Q: On enamine deaminase RidA from Actinomycetes, the chosen site is mostly one helix where greasy side chains sit beside acidic ones. A nanobody there has to cover oily surface and answer charge at the same time. How does the starting design manage it? Numbering runs straight along each chain.
Target, RidA: MRNPTPVTSPAIGPAAGPYSPAVRVGDLLFVSGQGPFRPDGSQAGPTFHDQAEAVFDNIAALAAEAGTSLAHAVRIGCYLSTLAHFAEWNEACQRRLSAPHPARTTVPVALPGFDIEVDAVLWIPPASEDAASEDAAR
Starting nanobody: QVQLQESGGGLVQAGGSLRLSCAASGSTGNKILMGWYRQAPGKQRELVAVIEDGGTKYADSVKGRFTISRDNAKNTVYLQMDSLRPEDTAVYYCNALFYGGNLEQYWGQGTQVTVSS

Modelled complex:
Amino acid sequence: MRNPTPVTSPAIGPAAGPYSPAVRVGDLLFVSGQGPFRPDGSQAGPTFHDQAEAVFDNIAALAAEAGTSLAHAVRIGCYLSTLAHFAEWNEACQRRLSAPHPARTTVPVALPGFDIEVDAVLWIPPASEDAASEDAAR
Amino acid sequence: QVQLQESGGGLVQAGGSLRLSCAASGSTGNKILMGWYRQAPGKQRELVAVIEDGGTKYADSVKGRFTISRDNAKNTVYLQMDSLRPEDTAVYYCNALFYGGNLEQYWGQGTQVTVSS
Repeated sequence: MRNPTPVTSPAIGPAAGPYSPAVRVGDLLFVSGQGPFRPDGSQAGPTFHDQAEAVFDNIAALAAEAGTSLAHAVRIGCYLSTLAHFAEWNEACQRRLSAPHPARTTVPVALPGFDIEVDAVLWIPPASEDAASEDAAR
Repeated sequence: QVQLQESGGGLVQAGGSLRLSCAASGSTGNKILMGWYRQAPGKQRELVAVIEDGGTKYADSVKGRFTISRDNAKNTVYLQMDSLRPEDTAVYYCNALFYGGNLEQYWGQGTQVTVSS
């Protein structure tokens, strides 16, 4: 049994409430909803493209801290200000994610002054140290 | 399954007007929205206008100049483009979103709009 461990990143501001930016449980990373905010706290935009890129950059930064990447996303929850952004959201997923594609939910919701928020679950593959240790032992 | 047929593109002088049409056929679910996107060379595809039962949404760059409307009996959406500018030059794509057990997105082949100065 593994205890949940909080995961943070310098690229993500400190939590402003009772939540973690991400939590690791075993070989899974649970990423809290990420909005389109840059490390300096400014909001990306004004285009949907710029917002989606900033959201994925934030998830990727948390993923890297846990030894994984967007390529290992297994679940994505997406919250759009309007389904008019659905086509652009699909393009962002094609650009930033890999096959096999994660399980996905996309819904329209009220968002405070931006167009996209995303949560995720990522698989954390075995550390490459096993391969490096094998090379070193020969 | 769903096919989208655009028409009405062409060459027009700045300040002129065009009307685009997009007819949907072959639907097997609830229509959620239809709309128009555009892509200029070297640029990303961007929203122009969408229409759904709850209303319309426009890109800021076209508000007051473009008007989206629909004829539900014909499964057709229209984009009236007035006061055209050279910056409106792009391929215009019809898009439709249906729910038939999941969200299903369809694209037209695109129609060229060229606005000369």

A: Everything here, structures and outcomes alike, is computed; nothing has been measured. In the model, the binder's Leu33, Leu97 and Leu103 cover the target's Leu83 and Phe86, while Val50 meets Ala84 and Lys57 rests on Thr82. Gln105 and Trp107 cover Ala87. The framework supplies polar contacts: Arg45 forms a salt bridge with Glu91, Gln44 hydrogen-bonds to His49, and Tyr37 to the backbone of Ala84. This is the first working design, and a candidate replaces it only by outranking it.

Q: Start with CDR3, where Leu97 touches the target's Leu83 and Phe86. If we swap in the L97M variant, does the binder hold onto the target any differently?

A: Yes, it is predicted to lose hold, so Leu97 stays. The model gives no reliable placement for Met97, so there are no new contacts to read. Met is about as greasy as Leu but longer and floppier, so shape may matter here.

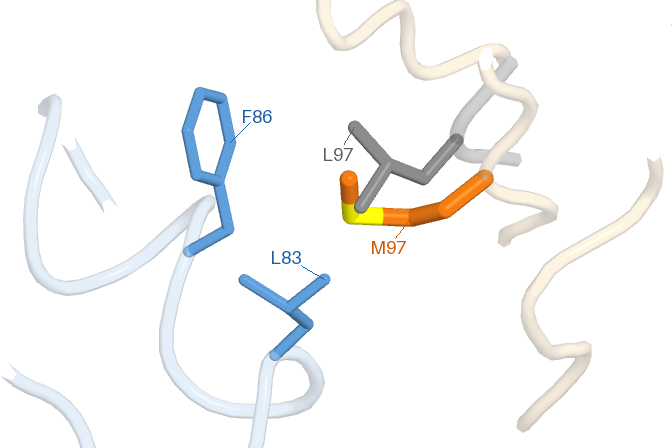
Close-up of L97M, with the old side chain in gray, the new one in orange and the target's Leu83 and Phe86 in blue. Dashes in these pictures mark polar contacts in a single prediction; the description keeps to bonds found in a majority of the models.

Q: Next, three replacements together. Glu52 in CDR2 only grazes the target's Thr82, Leu97 covers Leu83 and Phe86, and Leu103 in CDR3 covers Phe86. Could E52V/L97R/L103F give the binder a tighter hold on the target?

A: No, a looser hold is expected, and the working design is unchanged. The new side chains have no trustworthy positions. Putting a charged Arg against greasy Leu83 and Phe86 is a plausible cost, but the trial cannot separate the three.

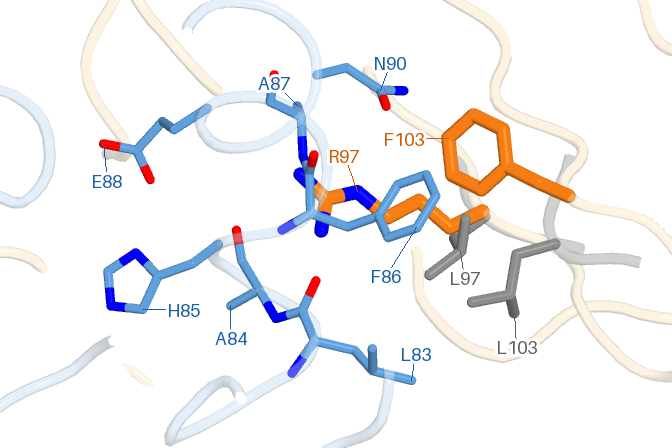
Close-up of L97R and L103F, laid onto the earlier design's pose, with target residues Leu83, Ala84, His85, Phe86, Ala87, Glu88 and Asn90.

Q: Now I32M/E52H/K57L. Ile32 in CDR1 lightly touches the target's Leu83, Glu52 grazes Thr82, and Lys57 in CDR2 rests on Thr82. I'm worried this might wreck binding. Should I be?

A: Yes, binding is predicted to worsen, and all three originals stay. The pose is too uncertain to show what changes. Leu57 cannot hydrogen-bond through its side chain, which may suit polar Thr82 poorly, but the blame remains shared.

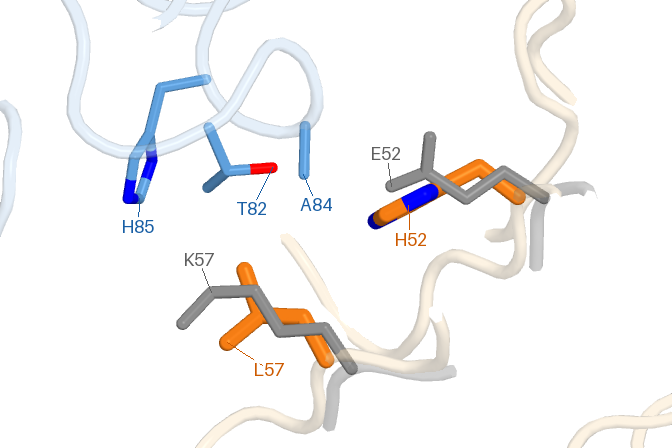
Close-up of E52H and K57L, with target residues Thr82, Ala84 and His85.

Q: Back to Leu97, on the target's Leu83 and Phe86. Is it true, as my colleague thinks, that the L97Y variant binds the target more poorly than the working design?

A: Yes, the prediction sides with your colleague, and Leu97 remains. Where Tyr97 would sit is unclear. An aromatic ring might be expected to suit Phe86, but Tyr is bulkier than Leu and carries a polar hydroxyl, either of which could count against it.

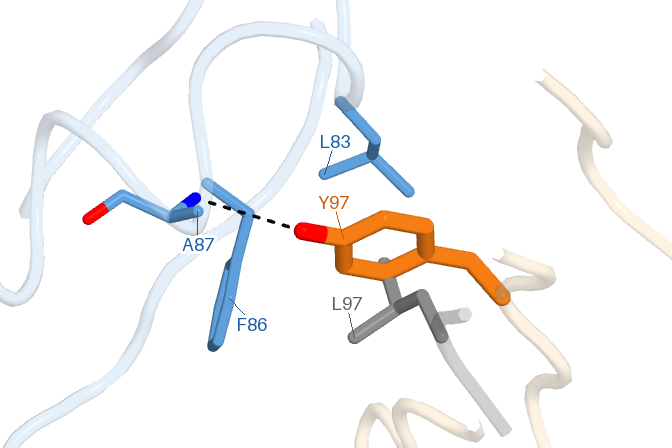
Close-up of L97Y, with target residues Leu83, Phe86 and Ala87.

Q: Leu103 covers the target's Phe86. Would you expect L103R to loosen this binder's hold on the target?

A: Yes, it is expected to loosen, so Leu103 is kept. Arg103 has no dependable modelled contacts. The likely problem is a positive charge replacing a greasy side chain beside Phe86.

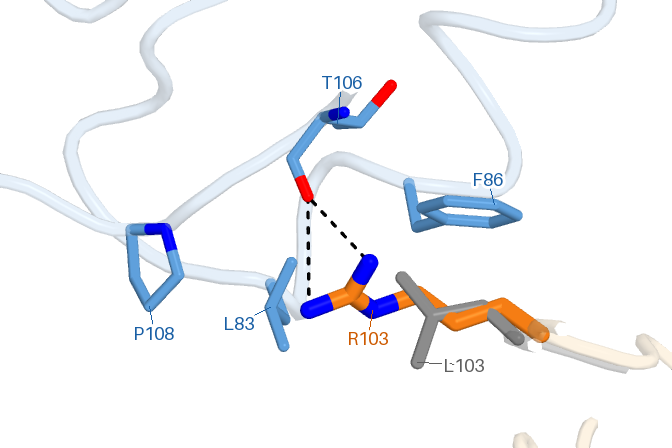
Close-up of L103R, with target residues Leu83, Phe86, Thr106 and Pro108.

Q: Take I32H/K57Q/Q105F. Ile32 skims the target's Leu83 and Lys57 rests on Thr82. Gln105 in CDR3 covers Phe86 and Ala87 and hydrogen-bonds to Ala87's backbone. How would this change the interaction with the target?

A: It would weaken it, by prediction, and none of the three is adopted. The new contacts can't be read with confidence. Phe105 cannot make the side-chain hydrogen bond that Gln105 made, one possible loss among three simultaneous changes.

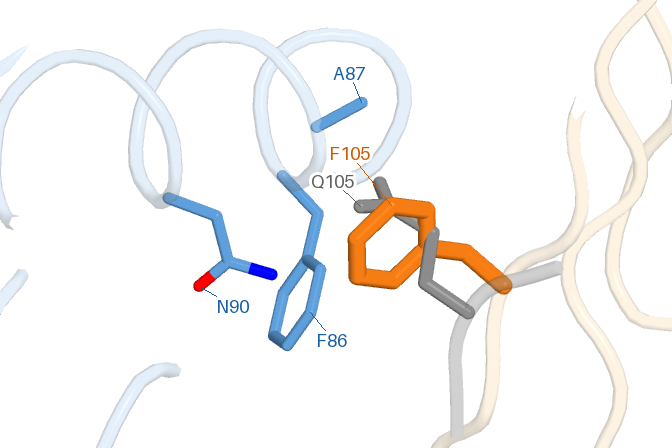
Close-up of Q105F, with target residues Phe86, Ala87 and Asn90.

Q: At Leu97 again, facing the target's Leu83 and Phe86: if we swap in the L97F variant, does the binder hold onto the target any differently?

A: Yes, the modelled hold is poorer, and Leu97 stays. Phe97 has no settled position. Phe is fully greasy, so polarity cannot be the objection here; its greater size may be.

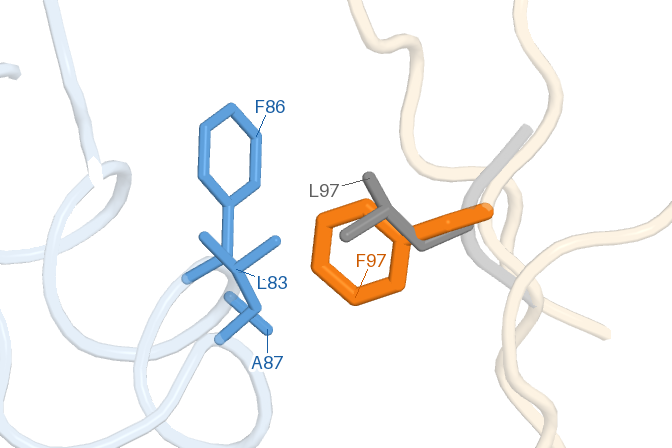
Close-up of L97F, laid onto the earlier design's pose, with target residues Leu83, Phe86 and Ala87.

Q: Then keep the size and move the branch. Could L97I give the binder a tighter hold on the target's Leu83 and Phe86 than Leu97 does?

A: No, a looser hold is predicted, and Leu97 is retained. Ile97's contacts are unresolved too. Leu and Ile have the same atoms in a different arrangement, which suggests that side-chain shape matters at this position.

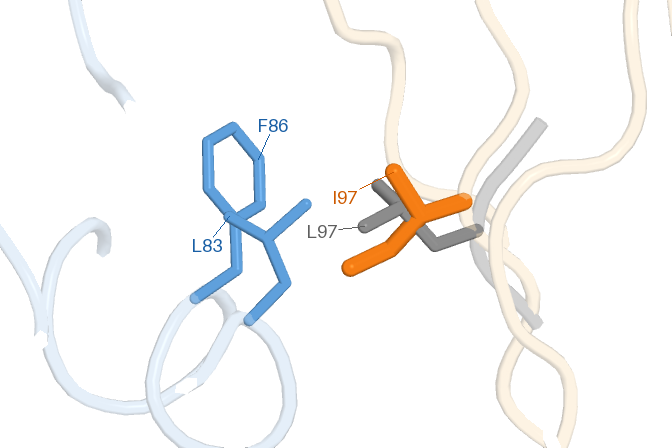
Close-up of L97I, with target residues Leu83 and Phe86.

Q: Consider I32W/V50I/E52W. Ile32 lightly touches the target's Leu83, Val50 in CDR2 covers Ala84, and Glu52 grazes Thr82. I'm worried it might wreck binding. Should I be?

A: Yes, weaker binding is predicted, and the working design stands. No clear arrangement emerges for the new residues. Three larger side chains at once may simply crowd the surface, though which one matters is unknown.

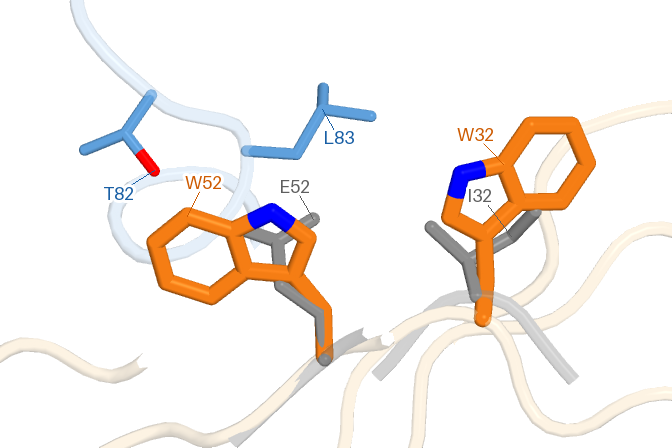
Close-up of I32W and E52W, laid onto the earlier design's pose, with target residues Thr82 and Leu83.

Q: Next is I32V/L33Y/L103M. Ile32 and Leu33, both in CDR1, meet the target's Leu83, the first only lightly, and Leu103 covers Phe86. Is it true, as my colleague thinks, that this variant binds more poorly than the working design?

A: Yes, your colleague's view matches the prediction, so all three revert. The contacts are too uncertain to explain it. Tyr33 brings bulk and a polar hydroxyl to a greasy contact, which may hurt, but the trial does not isolate it.

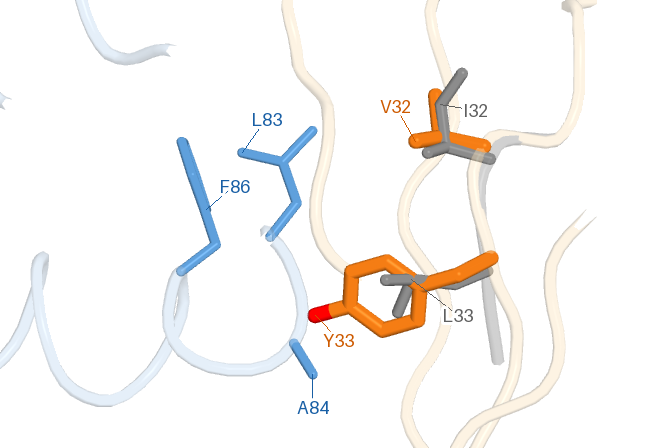
Close-up of I32V and L33Y, with target residues Leu83, Ala84 and Phe86.

Q: The same three positions, with the same old contacts on the target's Leu83 and Phe86, now carry I32Q/L33V/L103N. Would you expect that to loosen this binder's hold on the target?

A: Yes, the computed hold loosens, and nothing carries forward. Again the new side chains cannot be placed with confidence. Gln32 and Asn103 put polar groups near greasy Leu83 and Phe86, a reasonable suspicion but not a proven cause.

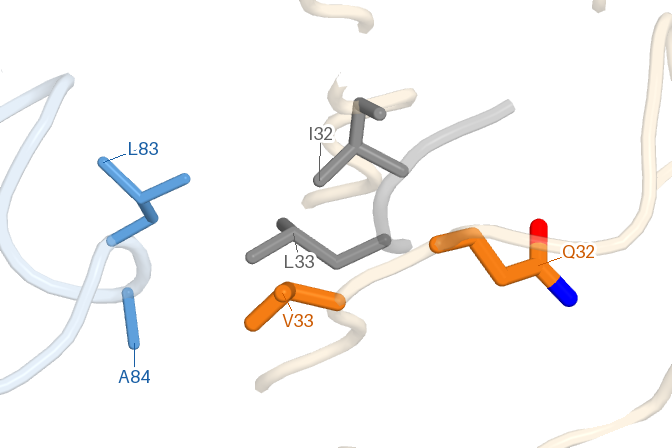
Close-up of I32Q and L33V, with target residues Leu83 and Ala84.

Q: And I32F/L33G/L103F, still at those positions against Leu83 and Phe86? How would it change the interaction with the target?

A: It would weaken it, according to the prediction, and the originals remain. The model offers no firm view of the new contacts. Gly33 has no side chain with which to cover Leu83, which may outweigh any gain from the two aromatics.

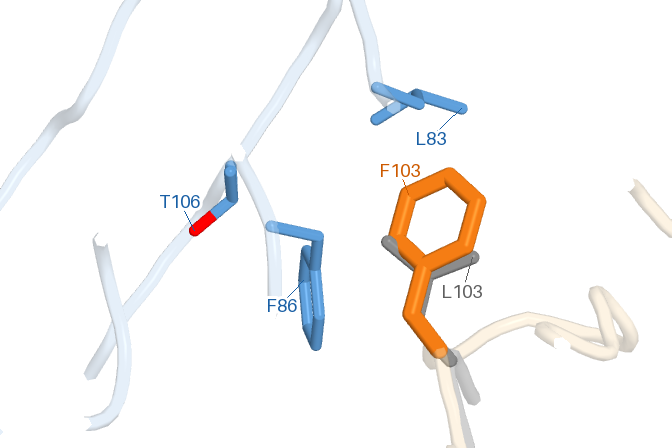
Close-up of L103F, with target residues Leu83, Phe86 and Thr106.

Q: Return to Lys57, resting on the target's Thr82, this time alone. If we swap in the K57Y variant, does the binder hold onto the target any differently?

A: Yes, it is predicted to hold on better, and Tyr57 joins the working design. Tyr57 covers Thr82, Ala84 and His85 and hydrogen-bonds to His85. The binder's Leu47 also gains contact with Ala84, while Gln105 gives up its bond to Ala87's backbone. Tyr probably helps by pairing a broad aromatic face with a polar hydroxyl.

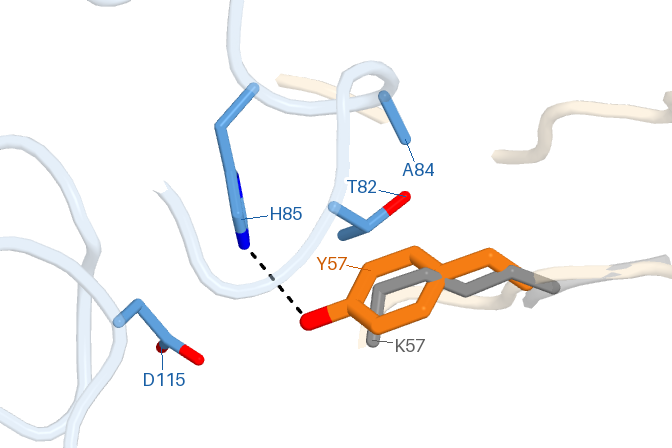
Close-up of K57Y, with target residues Thr82, Ala84, His85 and Asp115.

Q: On that design, Val50 covers the target's Ala84, Leu103 covers Phe86, and Gln105 still covers Ala87. Could V50G/L103M/Q105G give the binder a tighter hold on the target?

A: Yes, a much tighter hold is predicted, and all three are carried forward. Met103 reaches Leu83, Phe86 and Thr106, Leu33 now also covers Ala84, and Leu47's backbone hydrogen-bonds to Glu88. Gly50 merely brushes Ala84, and Gly105 has no lasting contact. Met's longer greasy chain may help, but L103M also appeared in a losing combination, so the credit stays shared.

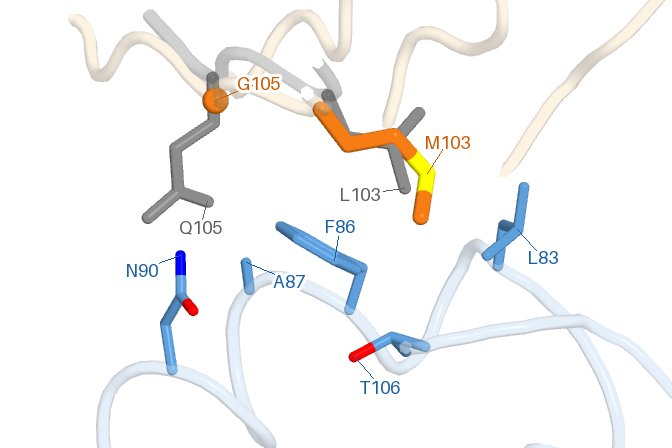
Close-up of L103M and Q105G, with target residues Leu83, Phe86, Ala87, Asn90 and Thr106.

Q: Now G29N/Y57T/G100R. Gly29 in CDR1 and Gly100 in CDR3 have no steady target contact, while Tyr57 currently covers the target's Thr82 and Ala84. I'm worried this might wreck binding. Should I be?

A: No, it should enhance it, by prediction, and all three are kept. Thr57 only skims Thr82 and Ala84, and Met103 loses Thr106, but Glu52 gains a hydrogen bond to Thr82. The smaller Thr57 may leave Glu52 more room. Asn29 and Arg100 make no steady contact, so their part is unexplained.

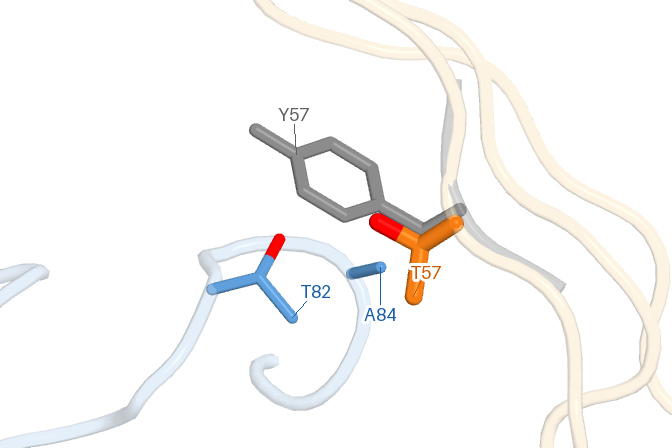
Close-up of Y57T, with target residues Thr82 and Ala84.

Q: Which design is best overall, then?

A: This last one. It is predicted to bind far better than the start, through an interface modelled with moderate confidence.
Best design: QVQLQESGGGLVQAGGSLRLSCAASGSTNNKILMGWYRQAPGKQRELVAGIEDGGTTYADSVKGRFTISRDNAKNTVYLQMDSLRPEDTAVYYCNALFYRGNMEGYWGQGTQVTVSS

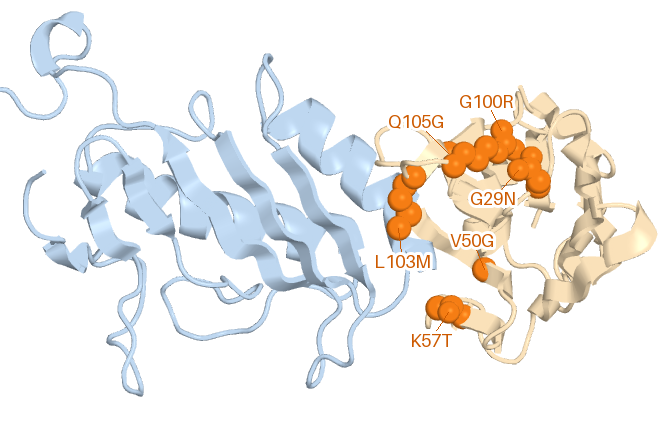
The whole final complex, with the target in pale blue, the binder in pale orange and the side chains that differ from the start as orange spheres.

Q: So what does this target want from a binder?

A: The predictions favor a greasy centre with polar contacts around it. Leu97 is the clearest case: Met, Tyr, Phe and Ile each lose on their own, and Arg loses in company, so keep Leu there. Position 103 also faces Phe86 and should stay nonpolar. Arg alone fails, while Met belongs to the strongest single step, though not in every combination. Leu33 covers Leu83 and Ala84, and every set that changes it loses, though none tests it alone.

Near Thr82, Tyr57 beats Lys57 outright, yet Thr57 is part of a further gain, so the ring is not essential. Glu52 is worth keeping for its hydrogen bond to Thr82. Small residues at 50 and 105 are acceptable in the best design, though their own effects are unknown.

In the framework, Arg45 pairs with Glu91, Gln44 bonds to Arg95, Tyr37 bonds to Ala84's backbone, Leu47 covers Ala84 and His85, and Trp107 covers Ala87. None of these was varied, so keeping them is the cautious choice. Above all, avoid reshaping Leu97 or placing a charge at 103.